# Reshaping a minibinder against a Paenibacillus YhcH/YjgK/YiaL family protein

A tyrosine on a strand, just beyond a loop bearing two aspartates, marked the binding site on this target, a YhcH/YjgK/YiaL family protein from Paenibacillus. Its partner was a helical minibinder of 69 residues. All structures and changes in binding described here were computed, not measured.

Target sequence: MIRDALQNFKQYTGFHPRLEQAAQFIANENWKTLEPGKYEIDGDNIFAIVQHYETKPREQGFWEAHERYMDIQFVAEGEENFGYAPIGQAVVTRPYDSDSDYAIFDATGDFFLLKEGHFILAAPQDVHMPGMAIHTPQPVKKIVIKVKV

Starting binder: RKAMTNEELLEEAKRIVEENGDELDEELGEEALKRLKNIIKEAAEVDADSSVIFQLYDMYDAFKEALAQ

Backbone model:
Amino acid sequence: MIRDALQNFKQYTGFHPRLEQAAQFIANENWKTLEPGKYEIDGDNIFAIVQHYETKPREQGFWEAHERYMDIQFVAEGEENFGYAPIGQAVVTRPYDSDSDYAIFDATGDFFLLKEGHFILAAPQDVHMPGMAIHTPQPVKKIVIKVKV
Amino acid sequence: RKAMTNEELLEEAKRIVEENGDELDEELGEEALKRLKNIIKEAAEVDADSSVIFQLYDMYDAFKEALAQ
Repeated sequence: MIRDALQNFKQYTGFHPRLEQAAQFIANENWKTLEPGKYEIDGDNIFAIVQHYETKPREQGFWEAHERYMDIQFVAEGEENFGYAPIGQAVVTRPYDSDSDYAIFDATGDFFLLKEGHFILAAPQDVHMPGMAIHTPQPVKKIVIKVKV
Repeated sequence: RKAMTNEELLEEAKRIVEENGDELDEELGEEALKRLKNIIKEAAEVDADSSVIFQLYDMYDAFKEALAQ
């Protein structure tokens, strides 16, 4: 898992060829005003999801991972706690489903603040629990860029 | 493109289960499973809440088990 300032994102584009186009999308800042929905950047290879939601108590969260895509997660407004655990420390409770690109886990992990001006990159080995409240439920405008591995 | 909300995904799945819950023949049951799987796929494509994804999988699994009996 990578967690850094959004302005530093392009320093990580050497990890995968498709991260260069993701960096261009982030730099253009058009995502700040997008309505909720799905936006293609390069067909199904790279796309953005814009979400508006309220954060939830940790007991309503689930540990998840993906196999076909990396996630780049950042907020346009608000903040949330983002759970992380290495997949080797997690126990599968629902096996990978290729139709949804989801597997569900039990894990003991660490939680990190995701706020404006920061991003998290979660690869397939990064089990994560996004969208958690810091104290009480609060509104968030979230962007998730899905990048095919 | 317009994304379905968490509530819309759950309501559509509940409707499918209700429509097929009283009379489970093999053909109608398999069609209902296919419709539920499509809802799960759509939920994943819009990155719905993990609690919604989990509930959809629970409905799918329960329906599939009932059909197998």

That tyrosine, target Tyr102, initially met binder Ala44 and Asp47 from helix 2 and Ile53 from helix 3. Target Phe62 offered another aromatic surface, while target Lys56, Arg94, Asp97 and Asp99 supplied charges. A script chose the substitutions, making each variant from the best design so far, called the template.

## 1. p.Tyr57Phe

Relative to the template, p.Tyr57Phe seemed to leave predicted complex formation unaffected. This helix 3 ring lost its hydrogen bonds to target Asp97 and Ser100, but still lay against Arg94 and Asp97 and now reached Tyr102. The added packing may have offset the missing hydroxyl. Tyrosine was retained.

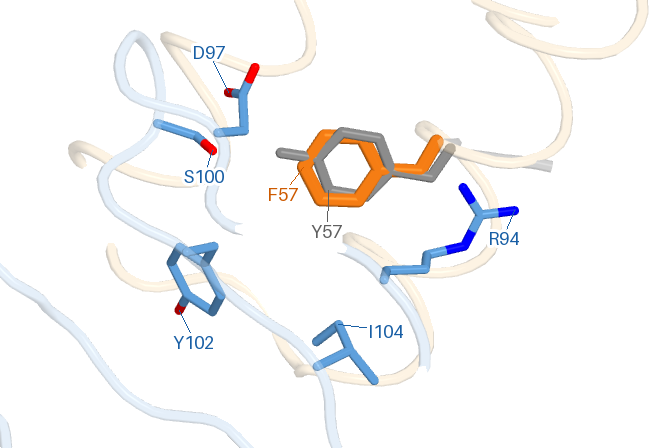
Binder p.Tyr57Phe, with the old side chain gray, the new one orange, and target Arg94, Asp97, Ser100, Tyr102 and Ile104 blue. Each close-up shows one of several predicted models, with close polar atoms joined by dashes; only those that persist from model to model count as bonds in the text.

## 2. p.Lys37Arg + p.Phe54Asn

The p.Lys37Arg + p.Phe54Asn change helped predicted binding and was carried forward. On helix 2, arginine preserved lysine's salt bridges to target Asp97 and Asp99. On helix 3, asparagine kept the contact with target Phe62, added Ile104 and hydrogen-bonded to Arg94. That bond was a plausible contributor, although neither substitution was tested alone.

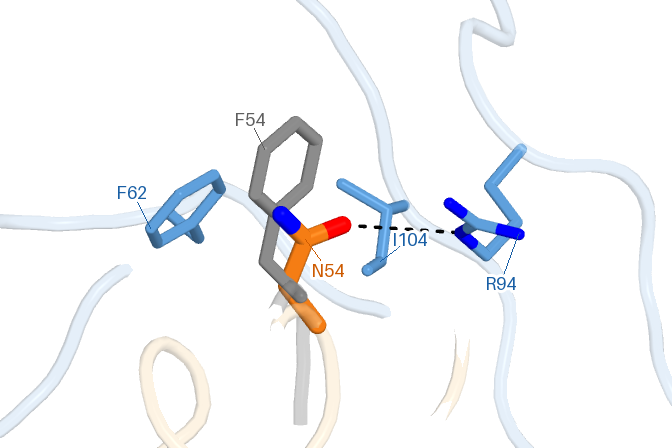
Binder p.Phe54Asn with target Phe62, Arg94 and Ile104.

## 3. p.Arg37His + p.Asn54Leu

Modelled binding after p.Arg37His + p.Asn54Leu was weaker, and the binder could not be placed reliably. Histidine, shorter and mostly neutral, would pair poorly with target Asp97 and Asp99, and leucine's side chain cannot hydrogen-bond to target Arg94. Either loss could have mattered.

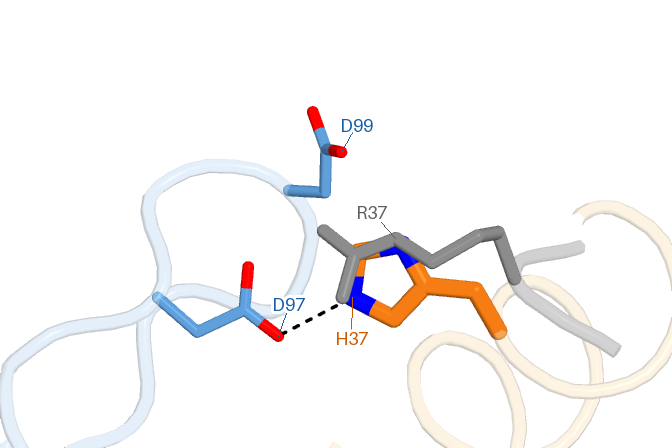
Binder p.Arg37His with target Asp97 and Asp99.

## 4. p.Arg1Gly

For p.Arg1Gly, the computed call was no real difference. The binder's terminal arginine had shared a backbone hydrogen bond with target Lys38 while holding a like charge near it. Glycine made no lasting contact, so an attraction and a repulsion perhaps vanished together. The template stood.

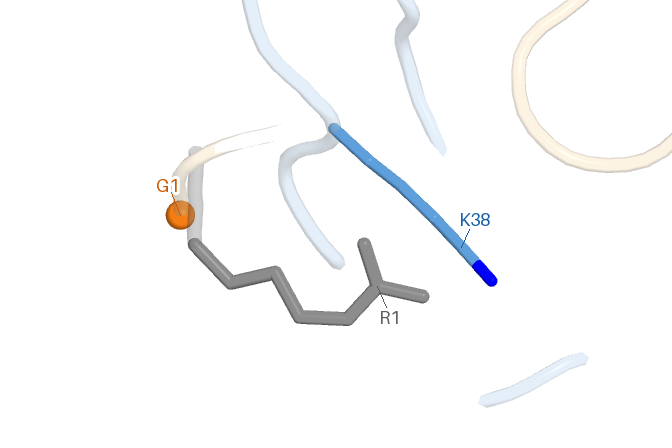
Binder p.Arg1Gly with target Lys38.

## 5. p.Ala44Ser + p.Ile53Ala + p.Asn54Gln

Relative to the template, p.Ala44Ser + p.Ile53Ala + p.Asn54Gln was predicted to disfavor complex formation strongly. No dependable arrangement emerged. Binder Ala44 had rested on target Ser100, binder Ile53 on target Tyr102, and binder Asn54 had bonded to target Arg94. Added polarity, lost hydrophobic bulk or an overlong amide could each have been responsible.

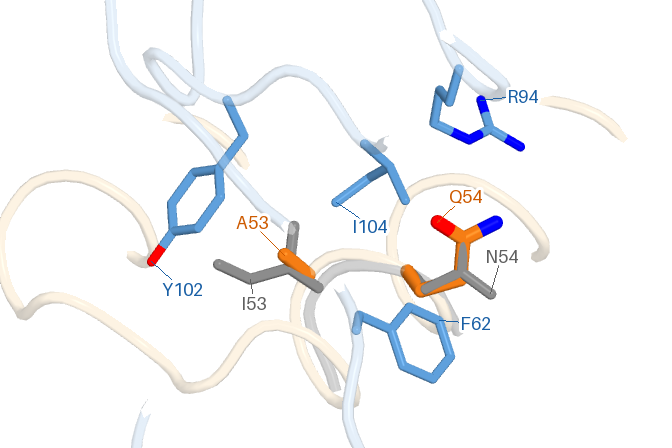
Binder p.Ile53Ala + p.Asn54Gln with target Phe62, Arg94, Tyr102 and Ile104.

## 6. p.Arg1Glu + p.Asp49Gln + p.Ser50Leu

The p.Arg1Glu + p.Asp49Gln + p.Ser50Leu change hurt predicted binding and left the complex's geometry uncertain. It reversed a charge near target Lys38, neutralized the loop residue paired with target Lys56, and enlarged a helix 3 serine that had grazed target Phe62, Glu64 and Tyr102. Their effects could not be separated.

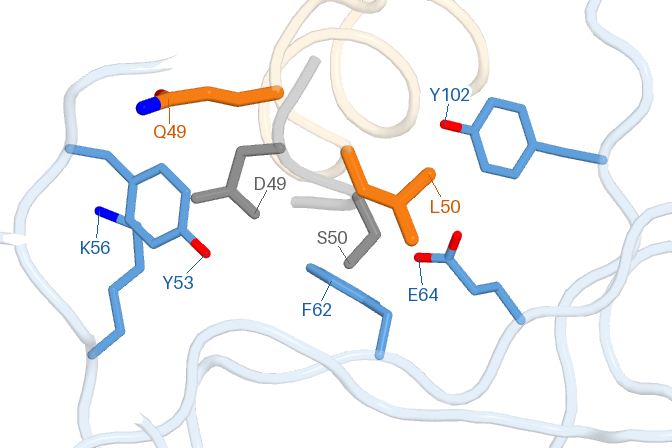
Binder p.Asp49Gln + p.Ser50Leu with target Tyr53, Lys56, Phe62, Glu64 and Tyr102.

## 7. p.Asp47Glu + p.Asp49Asn

Binding after p.Asp47Glu + p.Asp49Asn was expected to be weaker. Binder Glu47 gained a salt bridge to target Lys146 and a hydrogen bond to Tyr102, yet remained near the target's acidic Glu64 and Asp71. Binder Asn49 gave up the salt bridge to target Lys56, a loss that may have outweighed those gains.

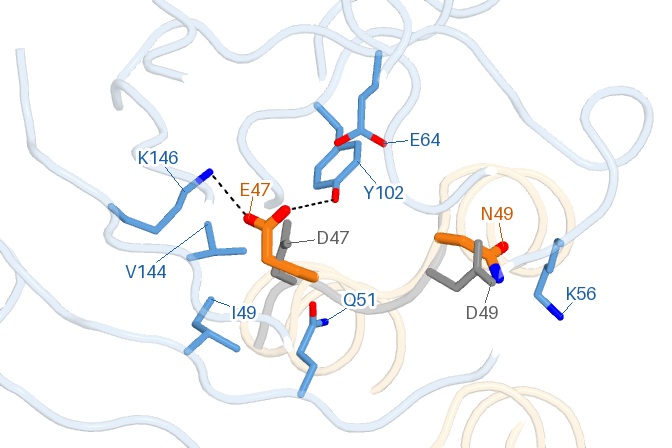
Binder p.Asp47Glu + p.Asp49Asn with target Gln51, Lys56, Glu64, Tyr102 and Lys146.

## 8. p.Asn54Trp

For p.Asn54Trp, the prediction came out worse. Tryptophan still touched target Phe62 and Ile104 but lost the hydrogen bond to Arg94, and a new bond from binder Asp47 to target Tyr102 did not compensate. This single substitution suggested that position 54 suited a compact polar group better than a large ring.

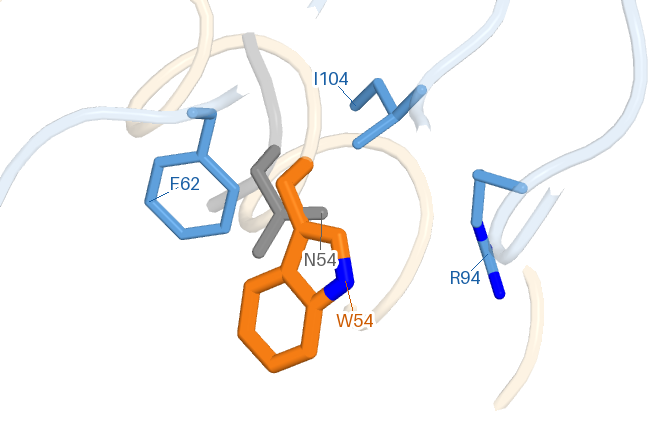
Binder p.Asn54Trp with target Phe62, Arg94 and Ile104.

## 9. p.Val46Tyr

Relative to the template, p.Val46Tyr seemed to favor complex formation in the model, and it was kept. Valine, late in helix 2, had made a backbone hydrogen bond to target Gln51. Tyrosine instead leaned on target Lys38, whose long aliphatic stem probably suited an aromatic ring. Binder Glu45 also gained packing against target Lys38, as did binder Asp49 against target Lys56.

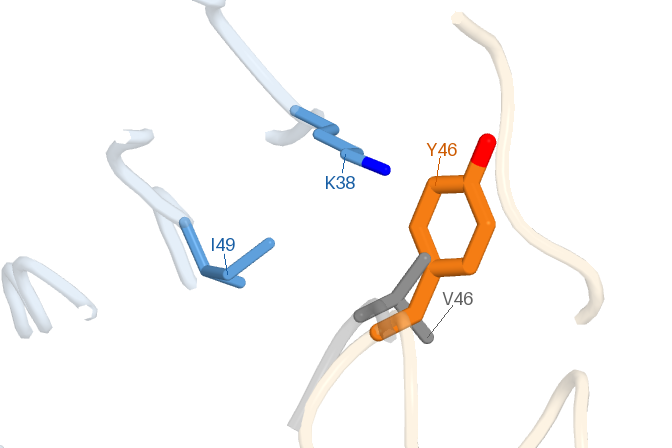
Binder p.Val46Tyr with target Lys38 and Ile49.

## 10. p.Arg37Lys + p.Glu45Lys + p.Tyr57Trp

The p.Arg37Lys + p.Glu45Lys + p.Tyr57Trp change hurt predicted binding badly. Binder Lys37 paired with target Asp99 but no longer Asp97, and position 45 lost its salt bridge to target Lys38. Binder Trp57 stayed against target Arg94 and Asp97, without tyrosine's hydrogen bond or its contact with target Ile104. This variant alone could not apportion the damage.

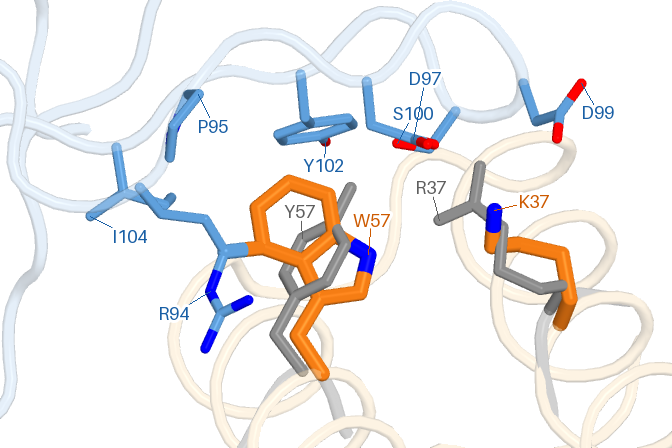
Binder p.Arg37Lys + p.Tyr57Trp with target Arg94, Asp97, Asp99 and Ile104.

## 11. p.Asp49Trp

Computed binding after p.Asp49Trp was weaker. The indole spread over target Tyr53, Lys56 and Gly131, but aspartate's salt bridge to Lys56 disappeared. In this binder loop, a short charged side chain appeared to be worth more than broader packing.

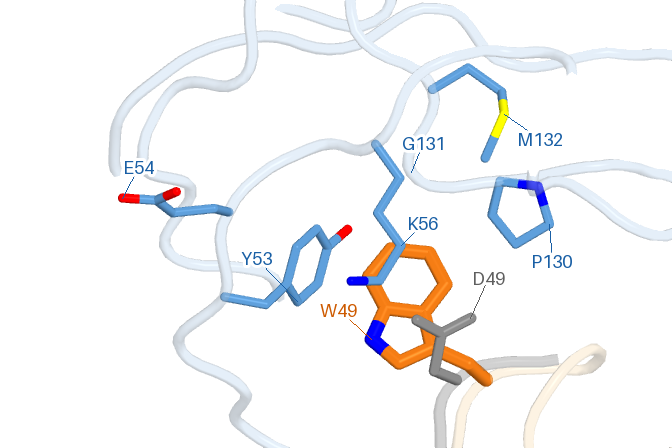
Binder p.Asp49Trp with target Tyr53, Lys56 and Gly131.

## 12. p.Ala44Gln

For p.Ala44Gln, the computed call was far worse, with no trustworthy placement of the binder. Alanine's methyl group had sat against target Ser100. Helix 2 probably approached the target too closely there to accommodate glutamine.

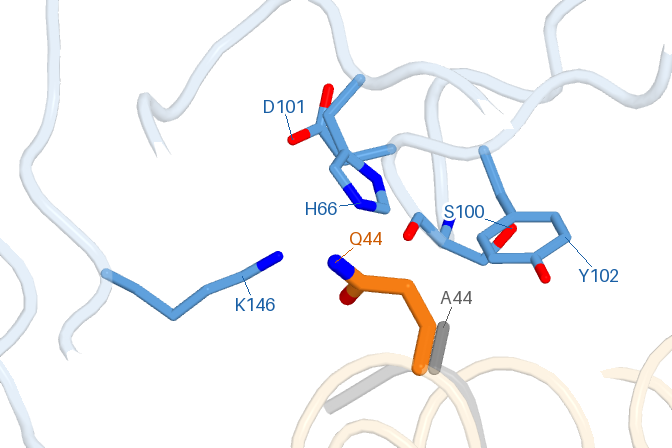
Binder p.Ala44Gln with target His66, Ser100, Asp101, Tyr102 and Lys146.

## 13. p.Ile40Leu + p.Asp49Glu

Relative to the template, p.Ile40Leu + p.Asp49Glu was predicted to disfavor complex formation. Leucine on helix 2 only brushed target Ser100, much as isoleucine had, and glutamate kept both the packing and the salt bridge with target Lys56. The contacts did not explain the decline.

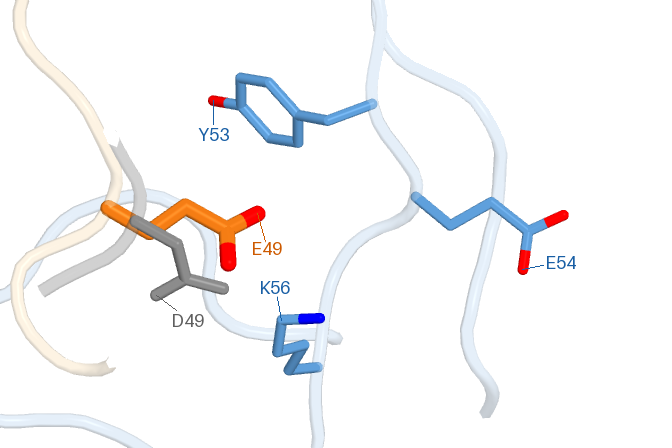
Binder p.Asp49Glu with target Tyr53, Glu54 and Lys56.

## 14. p.Asp49Ser + p.Ile53Ala

The p.Asp49Ser + p.Ile53Ala change greatly hurt modelled binding, and no convincing complex was found. Serine removed the charge facing target Lys56, while alanine removed most of the side chain lying on target Tyr102. Both variants containing p.Ile53Ala fared very poorly, which implicated that packing without isolating it.

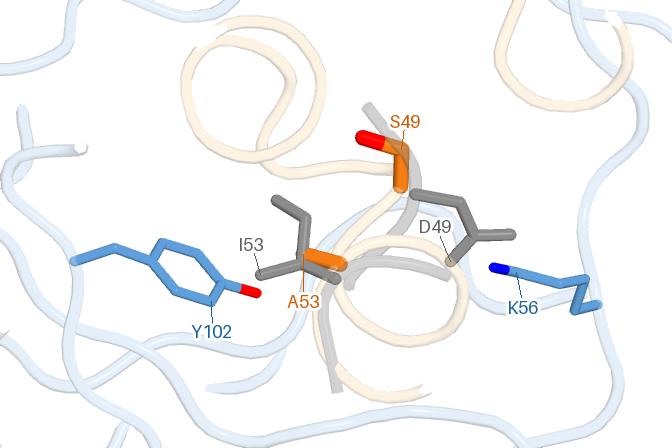
Binder p.Asp49Ser + p.Ile53Ala with target Lys56 and Tyr102.

## 15. p.Ala48Gly + p.Tyr57Trp + p.Tyr60Arg

Predicted binding after p.Ala48Gly + p.Tyr57Trp + p.Tyr60Arg was stronger, and all three entered the template. In the binder loop, alanine had skimmed target Gln51, whereas glycine made a backbone hydrogen bond to target Tyr102, perhaps aided by its flexibility. Binder Trp57 kept tyrosine's contacts, adding packing on target Tyr102 and a hydrogen bond to Ser100.

Further along helix 3, Arg60 replaced an unengaged tyrosine and formed salt bridges with target Asp97 and Asp99, while binder Arg37 released Asp97. No single substitution could be credited. Tryptophan had made fewer contacts in variant 10, so its fit apparently depended on its neighbors.

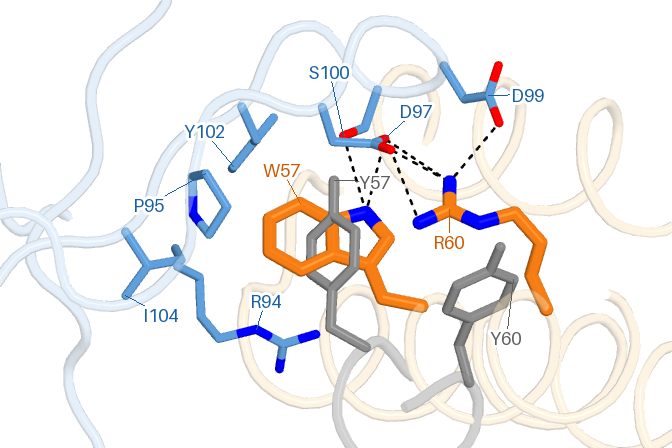
Binder p.Tyr57Trp + p.Tyr60Arg with target Arg94, Asp97, Asp99, Ser100 and Tyr102.

## 16. p.Arg37Lys + p.Glu45Lys

For p.Arg37Lys + p.Glu45Lys, the prediction was far worse. Binder Lys37 touched target Asp99 without arginine's salt bridge. Binder Glu45 had paired with target Lys38 and rested on Phe47; lysine lost both interactions and brought two positive charges together.

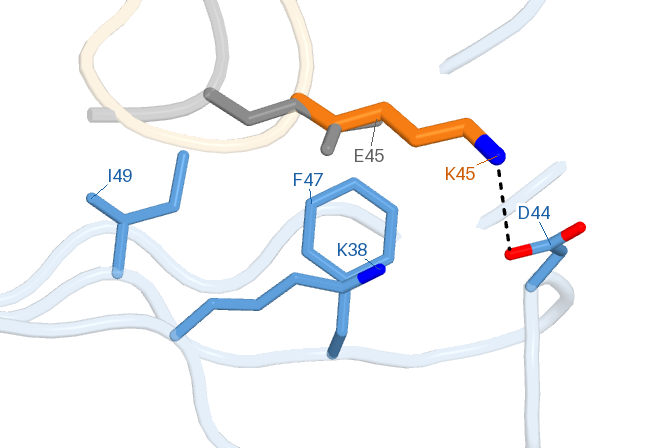
Binder p.Glu45Lys with target Lys38, Asp44, Phe47 and Ile49.

## 17. p.Glu45Lys

Relative to the template, p.Glu45Lys alone strongly disfavored modelled complex formation. Again the contact with target Phe47 vanished, and a like charge replaced the salt bridge to target Lys38. Because binder Arg37 remained, this reversal was enough for a large loss, probably an electrostatic one. It likely contributed to variants 10 and 16 too.

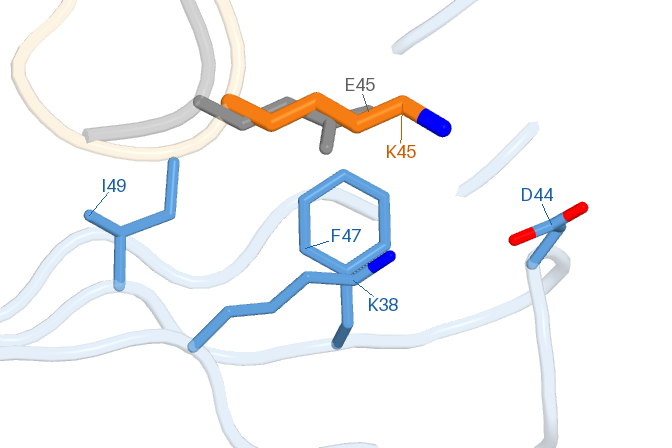
Binder p.Glu45Lys beside target Lys38, Asp44, Phe47 and Ile49.

## 18. p.Gly21Glu

The p.Gly21Glu change was about neutral for predicted binding and was not kept. Neither residue in this binder loop made a persistent target contact, which probably explained the tolerance. Elsewhere, binder Asn54 gained packing on target Arg94 without evident benefit.

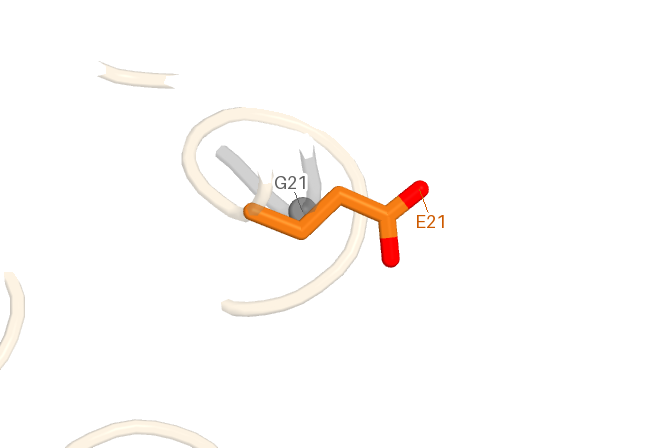
Binder p.Gly21Glu, with no target residue near enough to draw.

## 19. p.Asp47Asn

Binding after p.Asp47Asn was predicted to be stronger, and the substitution was adopted. The backbone hydrogen bond to target Gln51 persisted, and binder Asn54 gained packing on target Ile104. Removing a negative charge may have suited a region containing target Glu64 and Asp71. However, the close approach to Glu64 had already gone in variant 15, so the contacts did not fully explain the gain.

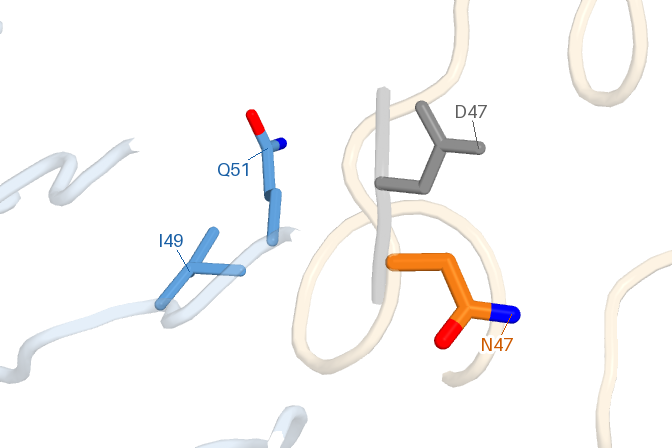
Binder p.Asp47Asn with target Ile49 and Gln51.

## The resulting design

Variant 19 was the best overall, with predicted binding far better than at the start. It carried p.Lys37Arg + p.Val46Tyr + p.Asp47Asn + p.Ala48Gly + p.Phe54Asn + p.Tyr57Trp + p.Tyr60Arg.

Final binder: RKAMTNEELLEEAKRIVEENGDELDEELGEEALKRLRNIIKEAAEYNGDSSVINQLWDMRDAFKEALAQ

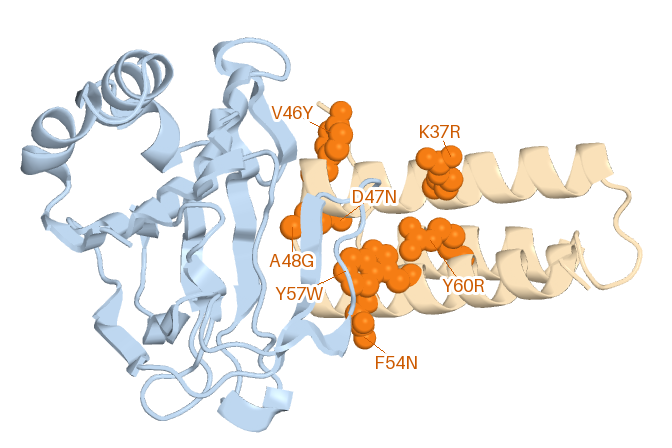
The whole final complex, with the target pale blue, the binder pale orange, and side chains differing from the start as orange spheres.

## What this target wanted from a binder

The predictions favored charges matched to each part of the site. Binder Arg37 and Arg60 faced the target's acidic loop, while binder Asp58 and Asp61 paired with target Arg94. The clearest case was an acid at binder position 45, opposite target Lys38.

They also favored packing of the appropriate size: a small alanine at binder position 44 against target Ser100, isoleucine at 53 on target Tyr102, and aromatic rings at 46 and 57 against target Lys38 and Arg94, respectively. Asparagine suited binder position 54, where it bonded to target Arg94, and position 47, where it outperformed aspartate. Glycine at 48 offered its backbone to target Tyr102, although its support, like that for Arg37, Ile53, Trp57 and Arg60, came only from combined substitutions.

The predictions argued against a positive charge at binder position 45 and extra bulk at 44 or 54. They also counselled keeping binder Asp49: although it was not among the final contacts, every variant that replaced it fared worse, even the one with glutamate.